# Side-chain swaps in a nanobody against a MoaD/ThiS family protein

Target, a MoaD/ThiS family protein from a Chloroflexota bacterium: MVKLILREKEYEVKPGMTLLSALQKISVIPESVIATRDGEMILDDEILKDGDVVKLIAVISGGDSFTTKDTKGH

Starting nanobody binder, numbered sequentially rather than by an antibody scheme: EVQLQASGGGLVQPGGSLRLSCAASGISASDTLSSWYRQAPGKQREVVATILNANLTIYQDSVEGRFTISRDMAKNTVYLQMNSLKPEDTAVYFCNAFDFRSSLKDYWGQGTQVTVSS

Modelled complex:
Amino acid sequence: MVKLILREKEYEVKPGMTLLSALQKISVIPESVIATRDGEMILDDEILKDGDVVKLIAVISGGDSFTTKDTKGH
Amino acid sequence: EVQLQASGGGLVQPGGSLRLSCAASGISASDTLSSWYRQAPGKQREVVATILNANLTIYQDSVEGRFTISRDMAKNTVYLQMNSLKPEDTAVYFCNAFDFRSSLKDYWGQGTQVTVSS
């Protein structure tokens, strides 16, 4: 199983689906979160594998949005 | 036992600066995803900045360009440098560390009050 964590709530989904599909299955708006695995950001097309733990950071509150910065010059 | 100790809050005039510190013990910064949250009166707690490893940072748009999250691995401490402060930045600020390696838990520091007022 894959575990997704949002604001200390835990969700489980089957492995083999994309992050996008997993977010839709648990009724989380993809644009409202940044997803991480093993301390790294992952994107909507990432395939989730058995044993994965995805930490979701809620980034939309009252119409605010977020900017990602890569300090290595990307 | 994991502990996070937040400090550096205070009262400052608009346009001023503060640096918040979050010193961790019982957990290594290399095993955590670290964030600063804030909660203003009458508002929900919201993420302000997050640091994923030393080379990727995420900021709420309202603070981007004014706030900088950073980490000192040798001191096991996360900082939030807050510049060009505005009255709307007034809130209680909380540090958070998520252990992505072992416990898979969030840890929270105590809140530190930041007040921006003339």
């Amino acid at each position: 199983m894959v575990k997704l964590i949002l604001r200390e709530k835990e969700y489980e989904v089957k492995p083999g689906m994309t992050l996008l599909s997993a977010l839709q299955k648990i009724s989380v708006i993809p644009e409202s979160v940044i997803a991480t695995r093993d301390g790294e950001m992952i994107l909507d097309d990432e395939i989730l594998k058995d044993g994965d733990v995805v930490k979701l950071i809620a980034v939309i509150s009252g119409g605010d949005s977020f900017t990602t910065k890569d300090t290595k010059g990307h | 036992e994991v502990q996070l100790q937040a400090s550096g809050g205070g009262l400052v005039q608009p346009g001023g600066s503060l640096r918040l510190s979050c010193a961790a013990s019982g957990i290594s910064a290399s095993d955590t995803l670290s964030s600063w949250y804030r909660q203003a009166p009458g508002k929900q707690r919201e993420v302000v900045a997050t640091i994923l490893n030393a080379n990727l940072t995420i900021y709420q748009d309202s603070v981007e360009g004014r706030f900088t999250i950073s980490r000192d691995m040798a001191k096991n401490t996360v900082y939030l440098q807050m510049n060009s402060l505005k009255p709307e930045d007034t809130a209680v600020y909380f540090c958070n560390a998520f252990d992505f390696r072992s416990s898979l838990k969030d840890y929270w520091g105590q809140g530190t009050q930041v007040t921006v007022s003339s």

All structures and binding outcomes here are computed predictions, and none has been measured.

## Candidate 1: p.Thr57Lys/p.Tyr59Ser

Problem: In the binder's CDR2, Thr57 and Tyr59 form backbone hydrogen bonds with target Lys69 and Thr67, respectively, and Tyr59 also rests against Lys69. What follows from swapping in lysine and serine?

Solution: The pair is predicted to impair binding and is dropped. The backbone bonds survive, but Ser59 does not reach target Lys69. Lost packing or repulsion between the lysines could be responsible.

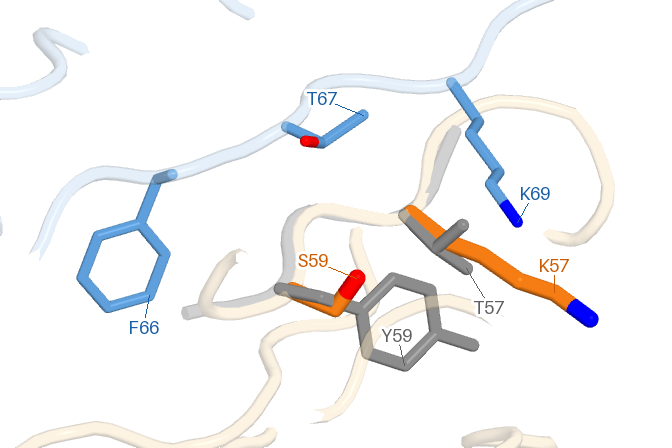
The p.Thr57Lys/p.Tyr59Ser swaps, with old side chains gray, new ones orange, and target Phe66, Thr67 and Lys69 blue. Throughout, dashed lines are the polar contacts of just the one model drawn; a bond that most other predictions lack is treated as absent in the text.

## Candidate 2: p.Phe100Ile

Problem: Binder Phe100, in CDR3, lies against the target loop at Asp38 and Gly39. How does isoleucine compare?

Solution: This candidate is expected to be a weaker binder, so Phe100 stays. Ile100 only grazes the loop, suggesting that a flat ring covers it better than a branched chain.

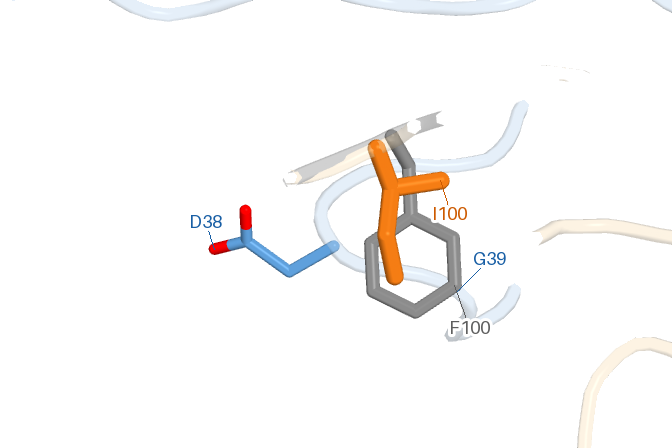
The p.Phe100Ile swap beside target Asp38 and Gly39.

## Candidate 3: p.Asn55Asp

Problem: Binder Asn55, in CDR2, makes a backbone hydrogen bond to target Thr71 and contacts target Lys72. What does a negative charge do here?

Solution: Predicted binding is essentially unchanged, and the baseline stands. Asp55 merely brushes target Lys69, and binder Asp61 loses contact with target Phe66. The lost contacts seem to matter little.

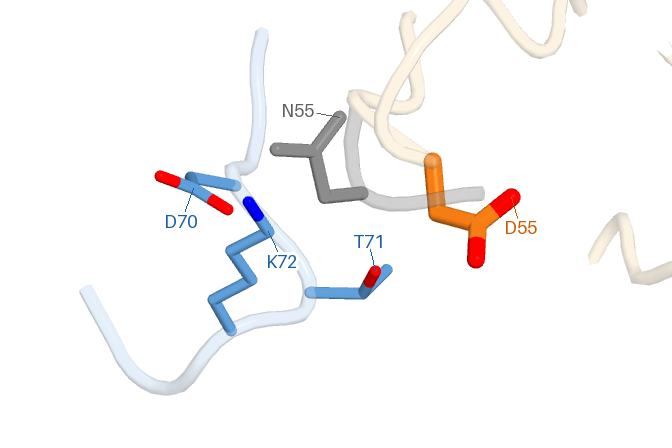
The p.Asn55Asp swap with target Asp70, Thr71 and Lys72.

## Candidate 4: p.Leu33Ile

Problem: In the binder's CDR1, Leu33 touches Thr36 on a target strand. Does moving the side chain's branch point matter?

Solution: The swap is predicted to improve binding and joins the baseline. Ile33 reaches target Gly39 and Lys55 as well as Thr36. Branching nearer the backbone probably fits this patch better, even though binder Leu56 and Asp61 lose some contacts elsewhere.

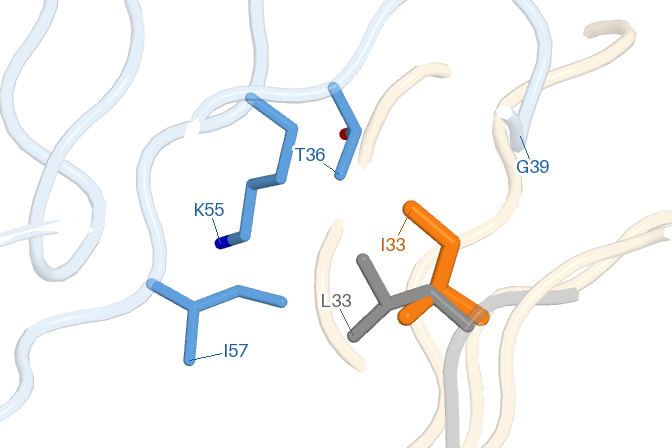
The p.Leu33Ile swap among target Thr36, Gly39, Lys55 and Ile57.

## Candidate 5: p.Phe100Ile

Problem: With Ile33 in the binder, its Phe100 still covers target Asp38 and Gly39. How does isoleucine fare in this setting?

Solution: Again a weaker binder is expected, and Phe100 remains. Ile100 meets target Gly39 but misses Asp38. Contacts gained by binder Asn55 and Leu56 apparently cannot make up for the ring.

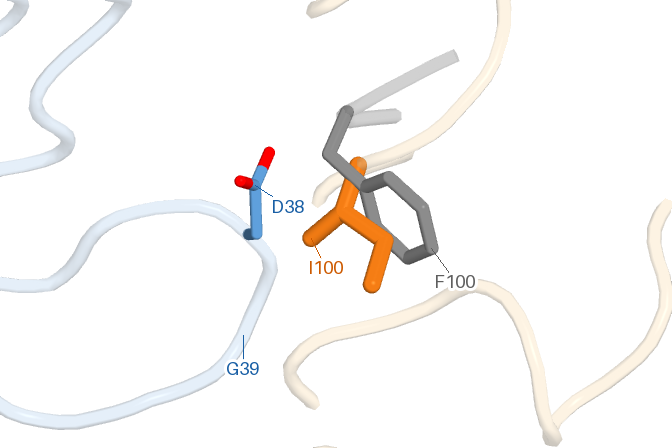
Target Asp38 and Gly39 next to p.Phe100Ile.

## Candidate 6: p.Tyr59Phe/p.Phe100Ser

Problem: Binder Tyr59 now skims target Phe66, Thr67 and Thr68, while binder Phe100 sits on target Asp38 and Gly39. What if the first becomes phenylalanine and the second serine?

Solution: Together they are predicted to impair binding, and neither is kept. Phe59 has no lasting contact, and Ser100 hardly reaches its loop. Losing the ring at 100 is a plausible cause, though the swap at 59 may contribute.

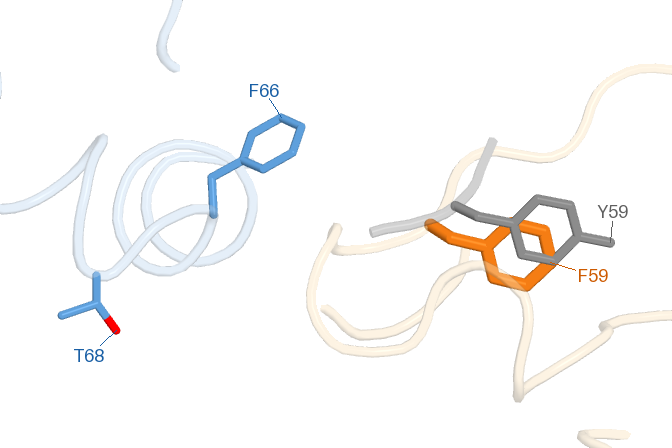
The p.Tyr59Phe swap near target Phe66 and Thr68.

## Candidate 7: p.Ile58Asn

Problem: Binder Ile58, in CDR2, leans on Ile34 in a target strand. What happens with a polar side chain of similar size?

Solution: The expected result is a weaker binder, so Ile58 stays. Asn58 touches target Ile34 and Phe66, but the binder shifts, and its Val47 and Gln60 leave Phe66. An amide probably suits these hydrophobic neighbours poorly, since their side chains cannot satisfy its hydrogen bonding.

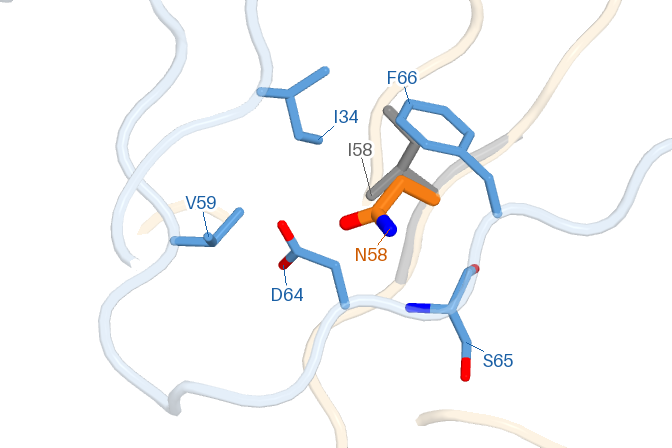
The p.Ile58Asn swap with target Ile34, Val59, Asp64, Ser65 and Phe66, the old binder overlaid on the new pose.

## Candidate 8: p.Asp106His

Problem: In CDR3, binder Asp106 forms a salt bridge with target Lys55 but lies near the like-charged target Glu8. What does histidine do to this balance?

Solution: It is predicted to impair binding severely and is discarded. The complex cannot be modelled reliably, so new contacts are unknown. The salt bridge likely outweighs any repulsion from Glu8.

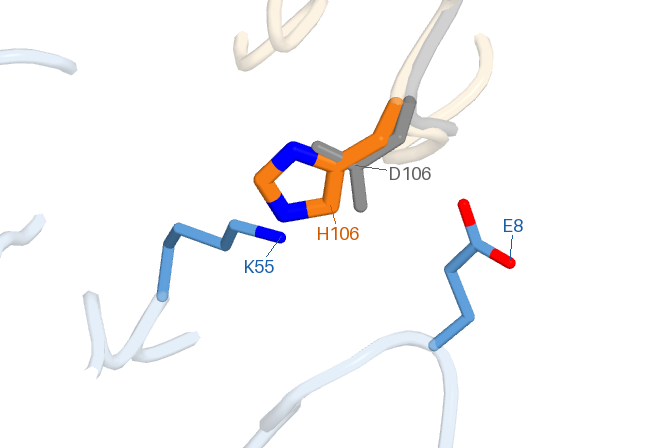
The p.Asp106His variant overlaid on the earlier pose, with target Glu8 and Lys55.

## Candidate 9: p.Phe100Tyr/p.Asp106Ser

Problem: Binder Phe100 contacts target Asp38 and Gly39, and binder Asp106 pairs with target Lys55. How do tyrosine and serine perform in their places?

Solution: A far weaker binder is expected, and the baseline holds. No trustworthy binding arrangement emerges. The missing salt bridge is again a suspect, although this candidate alone cannot separate the swaps.

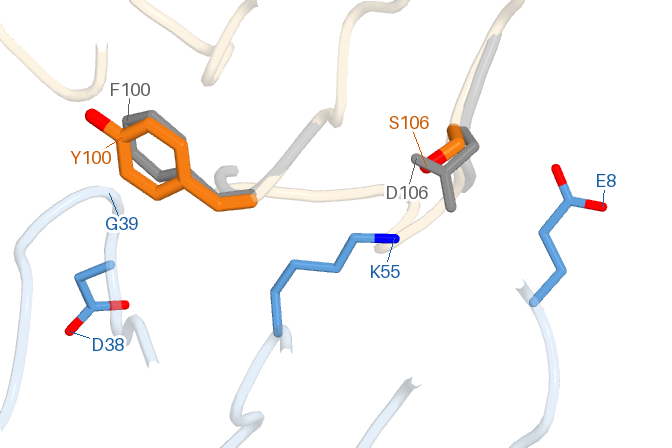
The p.Phe100Tyr/p.Asp106Ser variant overlaid on the earlier pose, with target Glu8, Asp38, Gly39 and Lys55.

## Candidate 10: p.Asn53Lys

Problem: Binder Asn53, in CDR2, sits against target Gly39, and their backbones share a hydrogen bond. What does a longer, positive side chain change?

Solution: This candidate is expected to be a stronger binder and becomes the baseline. Lys53 keeps those contacts and adds packing and a salt bridge with target Glu40, the likely source of the gain. Binder Glu46 also picks up target Ile60.

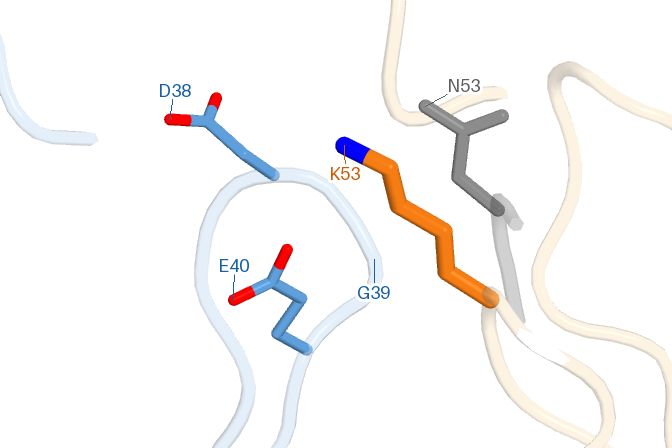
The p.Asn53Lys swap beside target Asp38, Gly39 and Glu40.

## Candidate 11: p.Asn55Leu

Problem: In this baseline, binder Asn55 makes only faint contact with target Thr71. How does hydrophobic leucine fare?

Solution: Leucine is predicted to impair binding and is not kept. It finds no stable target partner. The contacts explain little, though a polar residue may suit this peripheral spot better.

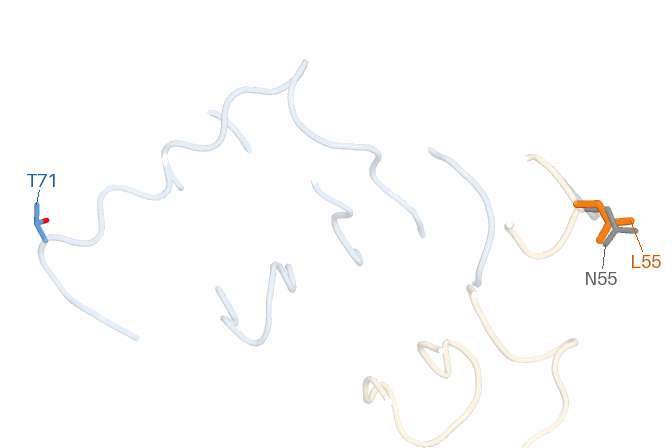
The p.Asn55Leu swap near target Thr71.

## Candidate 12: p.Ala54His

Problem: Binder Ala54, in CDR2, has no consistent contact with the target. Does a larger histidine make a difference?

Solution: Binding is predicted to stay about the same, so Ala54 remains. His54 does reach target Glu40, but an added contact need not bring a net gain.

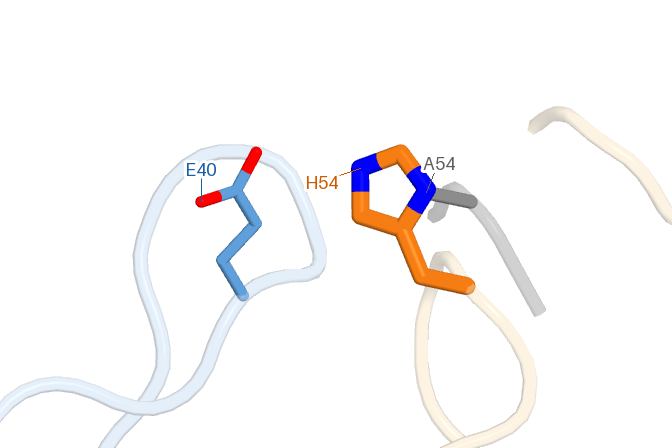
The p.Ala54His swap next to target Glu40.

## Candidate 13: p.Leu104Gly

Problem: Binder Leu104, in CDR3, rests on Val53 in a target strand. What is the effect of glycine?

Solution: The swap is expected to give a weaker binder and is dropped. Gly104 leaves Val53 and just skims target Ile5, while binder Lys53 gains a hydrogen bond to the backbone of target Asp38. Lost packing and a floppier loop are both plausible costs.

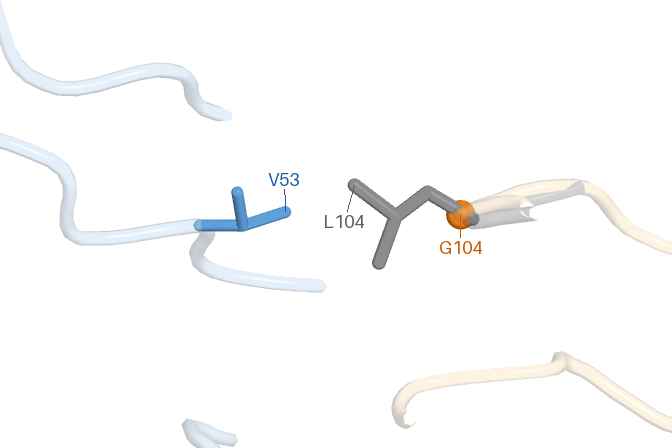
The p.Leu104Gly swap with target Val53.

## Candidate 14: p.Ile33Tyr

Problem: Binder Ile33 currently nestles against target Thr36 and Gly39. What does a large ring bearing a hydroxyl do there?

Solution: Tyrosine is predicted to impair binding, so Ile33 stays. Tyr33 keeps those contacts, hydrogen bonds to Thr36 and reaches target Ile57, and further hydrogen bonds appear elsewhere. However, binder Phe98 loses target Ile5, suggesting that the bulk disturbs neighbouring packing.

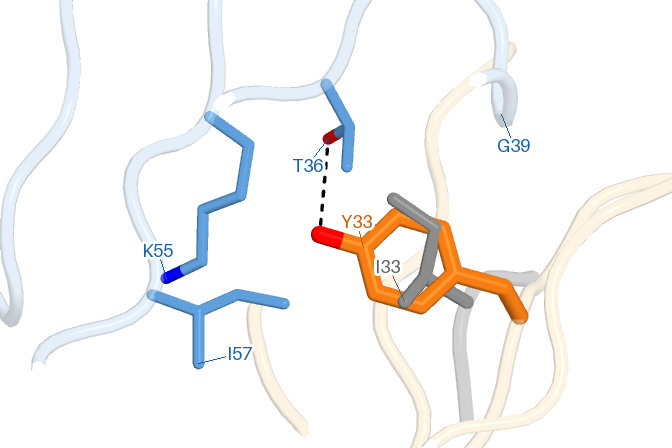
The p.Ile33Tyr swap among target Thr36, Gly39, Lys55 and Ile57.

## Candidate 15: p.Lys53Ser/p.Phe98Leu

Problem: Binder Lys53 engages target Gly39 and Glu40, while Phe98 in CDR3 lies against target Ile5 and Lys55. What happens when both become smaller?

Solution: This candidate is expected to be a much weaker binder, and the baseline stands. It cannot be placed on the target with confidence. Removing the salt bridge, the aromatic packing or both could explain this.

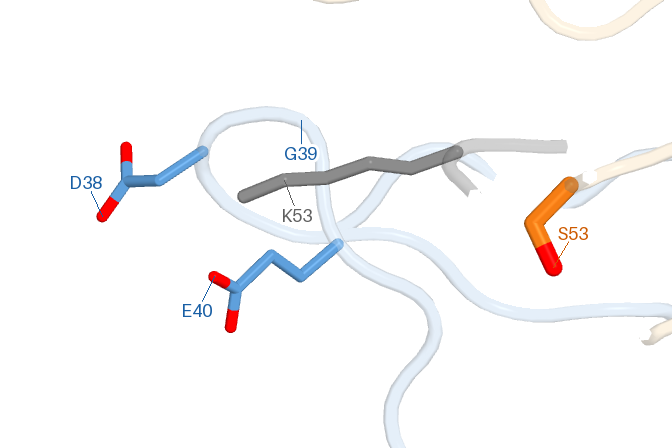
The p.Lys53Ser swap with target Asp38, Gly39 and Glu40.

## Candidate 16: p.Leu52Gln/p.Thr57Ser

Problem: In the binder's CDR2, Leu52 contacts target Thr36 and Met41, and Thr57 now lightly touches target Thr67, Thr68 and Lys69. How do glutamine and serine compare?

Solution: The pair is predicted to impair binding sharply and is set aside. Gln52 trades target Thr36 for Glu40, stays on Met41 and hydrogen bonds to its backbone. Ser57 grazes target Lys69 and Thr71. Lost hydrophobic packing at 52 may be the cause, but neither swap is tested alone.

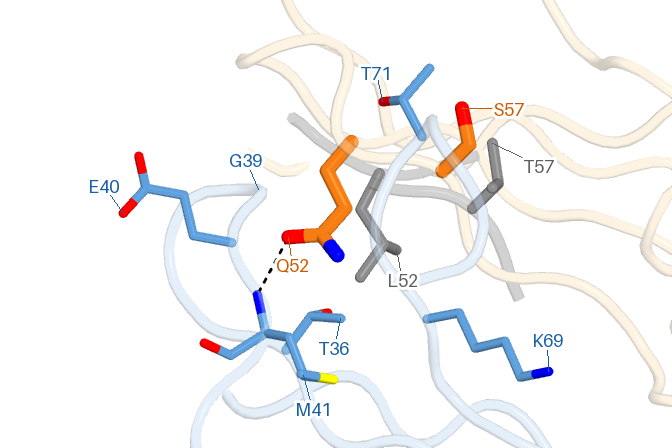
The p.Leu52Gln/p.Thr57Ser swaps with target Thr36, Gly39, Glu40, Met41, Lys69 and Thr71.

## Candidate 17: p.Asn55Asp/p.Leu104His

Problem: Binder Asn55 brushes target Thr71, and binder Leu104 sits on target Val53. What do aspartate and histidine do together?

Solution: They are predicted to improve binding, and both enter the baseline. Each keeps its predecessor's contact, and binder Glu46 loses target Ile60, so the contacts do not explain the gain. Asp55 was neutral earlier, which hints at His104, but that was on a different baseline.

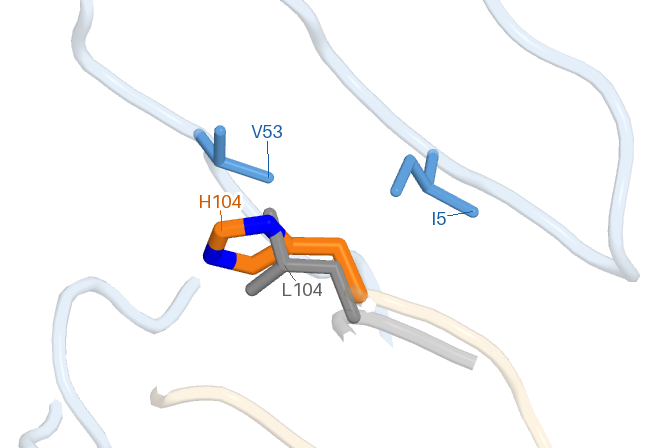
The p.Leu104His swap near target Ile5 and Val53.

## Candidate 18: p.Phe100Tyr

Problem: Binder Phe100 still lies over target Asp38 and Gly39. What does adding a hydroxyl do on its own?

Solution: An about equally strong binder is expected, and Phe100 is retained. Tyr100 covers the same residues, supporting the idea that the ring is what counts. This also points to p.Asp106Ser as the likelier culprit in candidate 9.

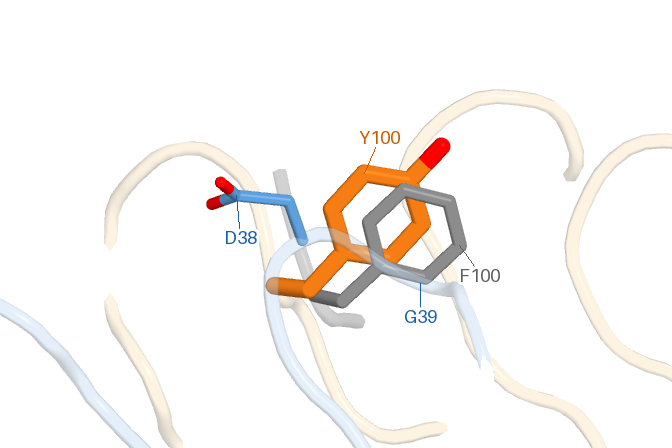
The p.Phe100Tyr swap beside target Asp38 and Gly39.

## The resulting design: p.Leu33Ile/p.Asn53Lys/p.Asn55Asp/p.Leu104His

Candidate 17 is the best overall. Its interface is modelled with confidence, and it is expected to be a far stronger binder than the starting nanobody.

Final sequence: EVQLQASGGGLVQPGGSLRLSCAASGISASDTISSWYRQAPGKQREVVATILKADLTIYQDSVEGRFTISRDMAKNTVYLQMNSLKPEDTAVYFCNAFDFRSSHKDYWGQGTQVTVSS

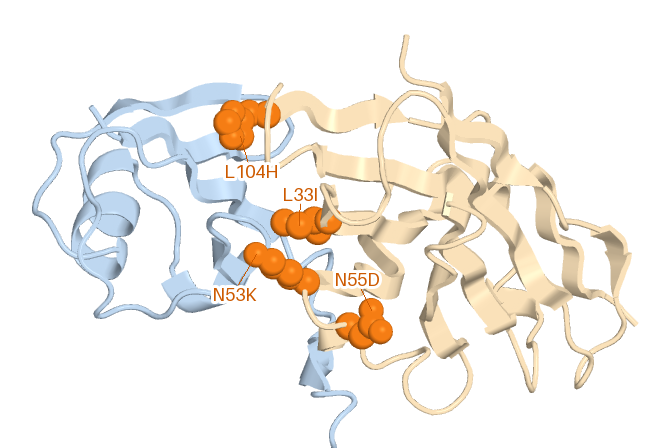
The whole final complex, with the target pale blue, the binder pale orange and side chains that differ from the start as orange spheres.

## What this target wants from a binder

The predictions favor complementary charges at two binder positions: Asp106 facing target Lys55, and Lys53 facing target Glu40. They also favor an aromatic ring at binder position 100 over target Asp38 and Gly39, isoleucine at 33 against target Thr36, and a hydrophobic residue at 58 against target Ile34 and Phe66. Binder Leu52 and Phe98 look worth keeping, though the evidence comes from paired swaps.

Binder position 104 seems to need enough side chain to reach target Val53, while 55 does better polar. The backbones of binder Thr57, Tyr59 and Asp61 pair with target Lys69, Thr67 and Ser65, respectively.

Above all, the predictions argue against removing the binder's negative charge at 106. They also disfavor losing the ring at 100, or placing bulky tyrosine at 33, leucine at 55, polar asparagine at 58 or glycine at 104.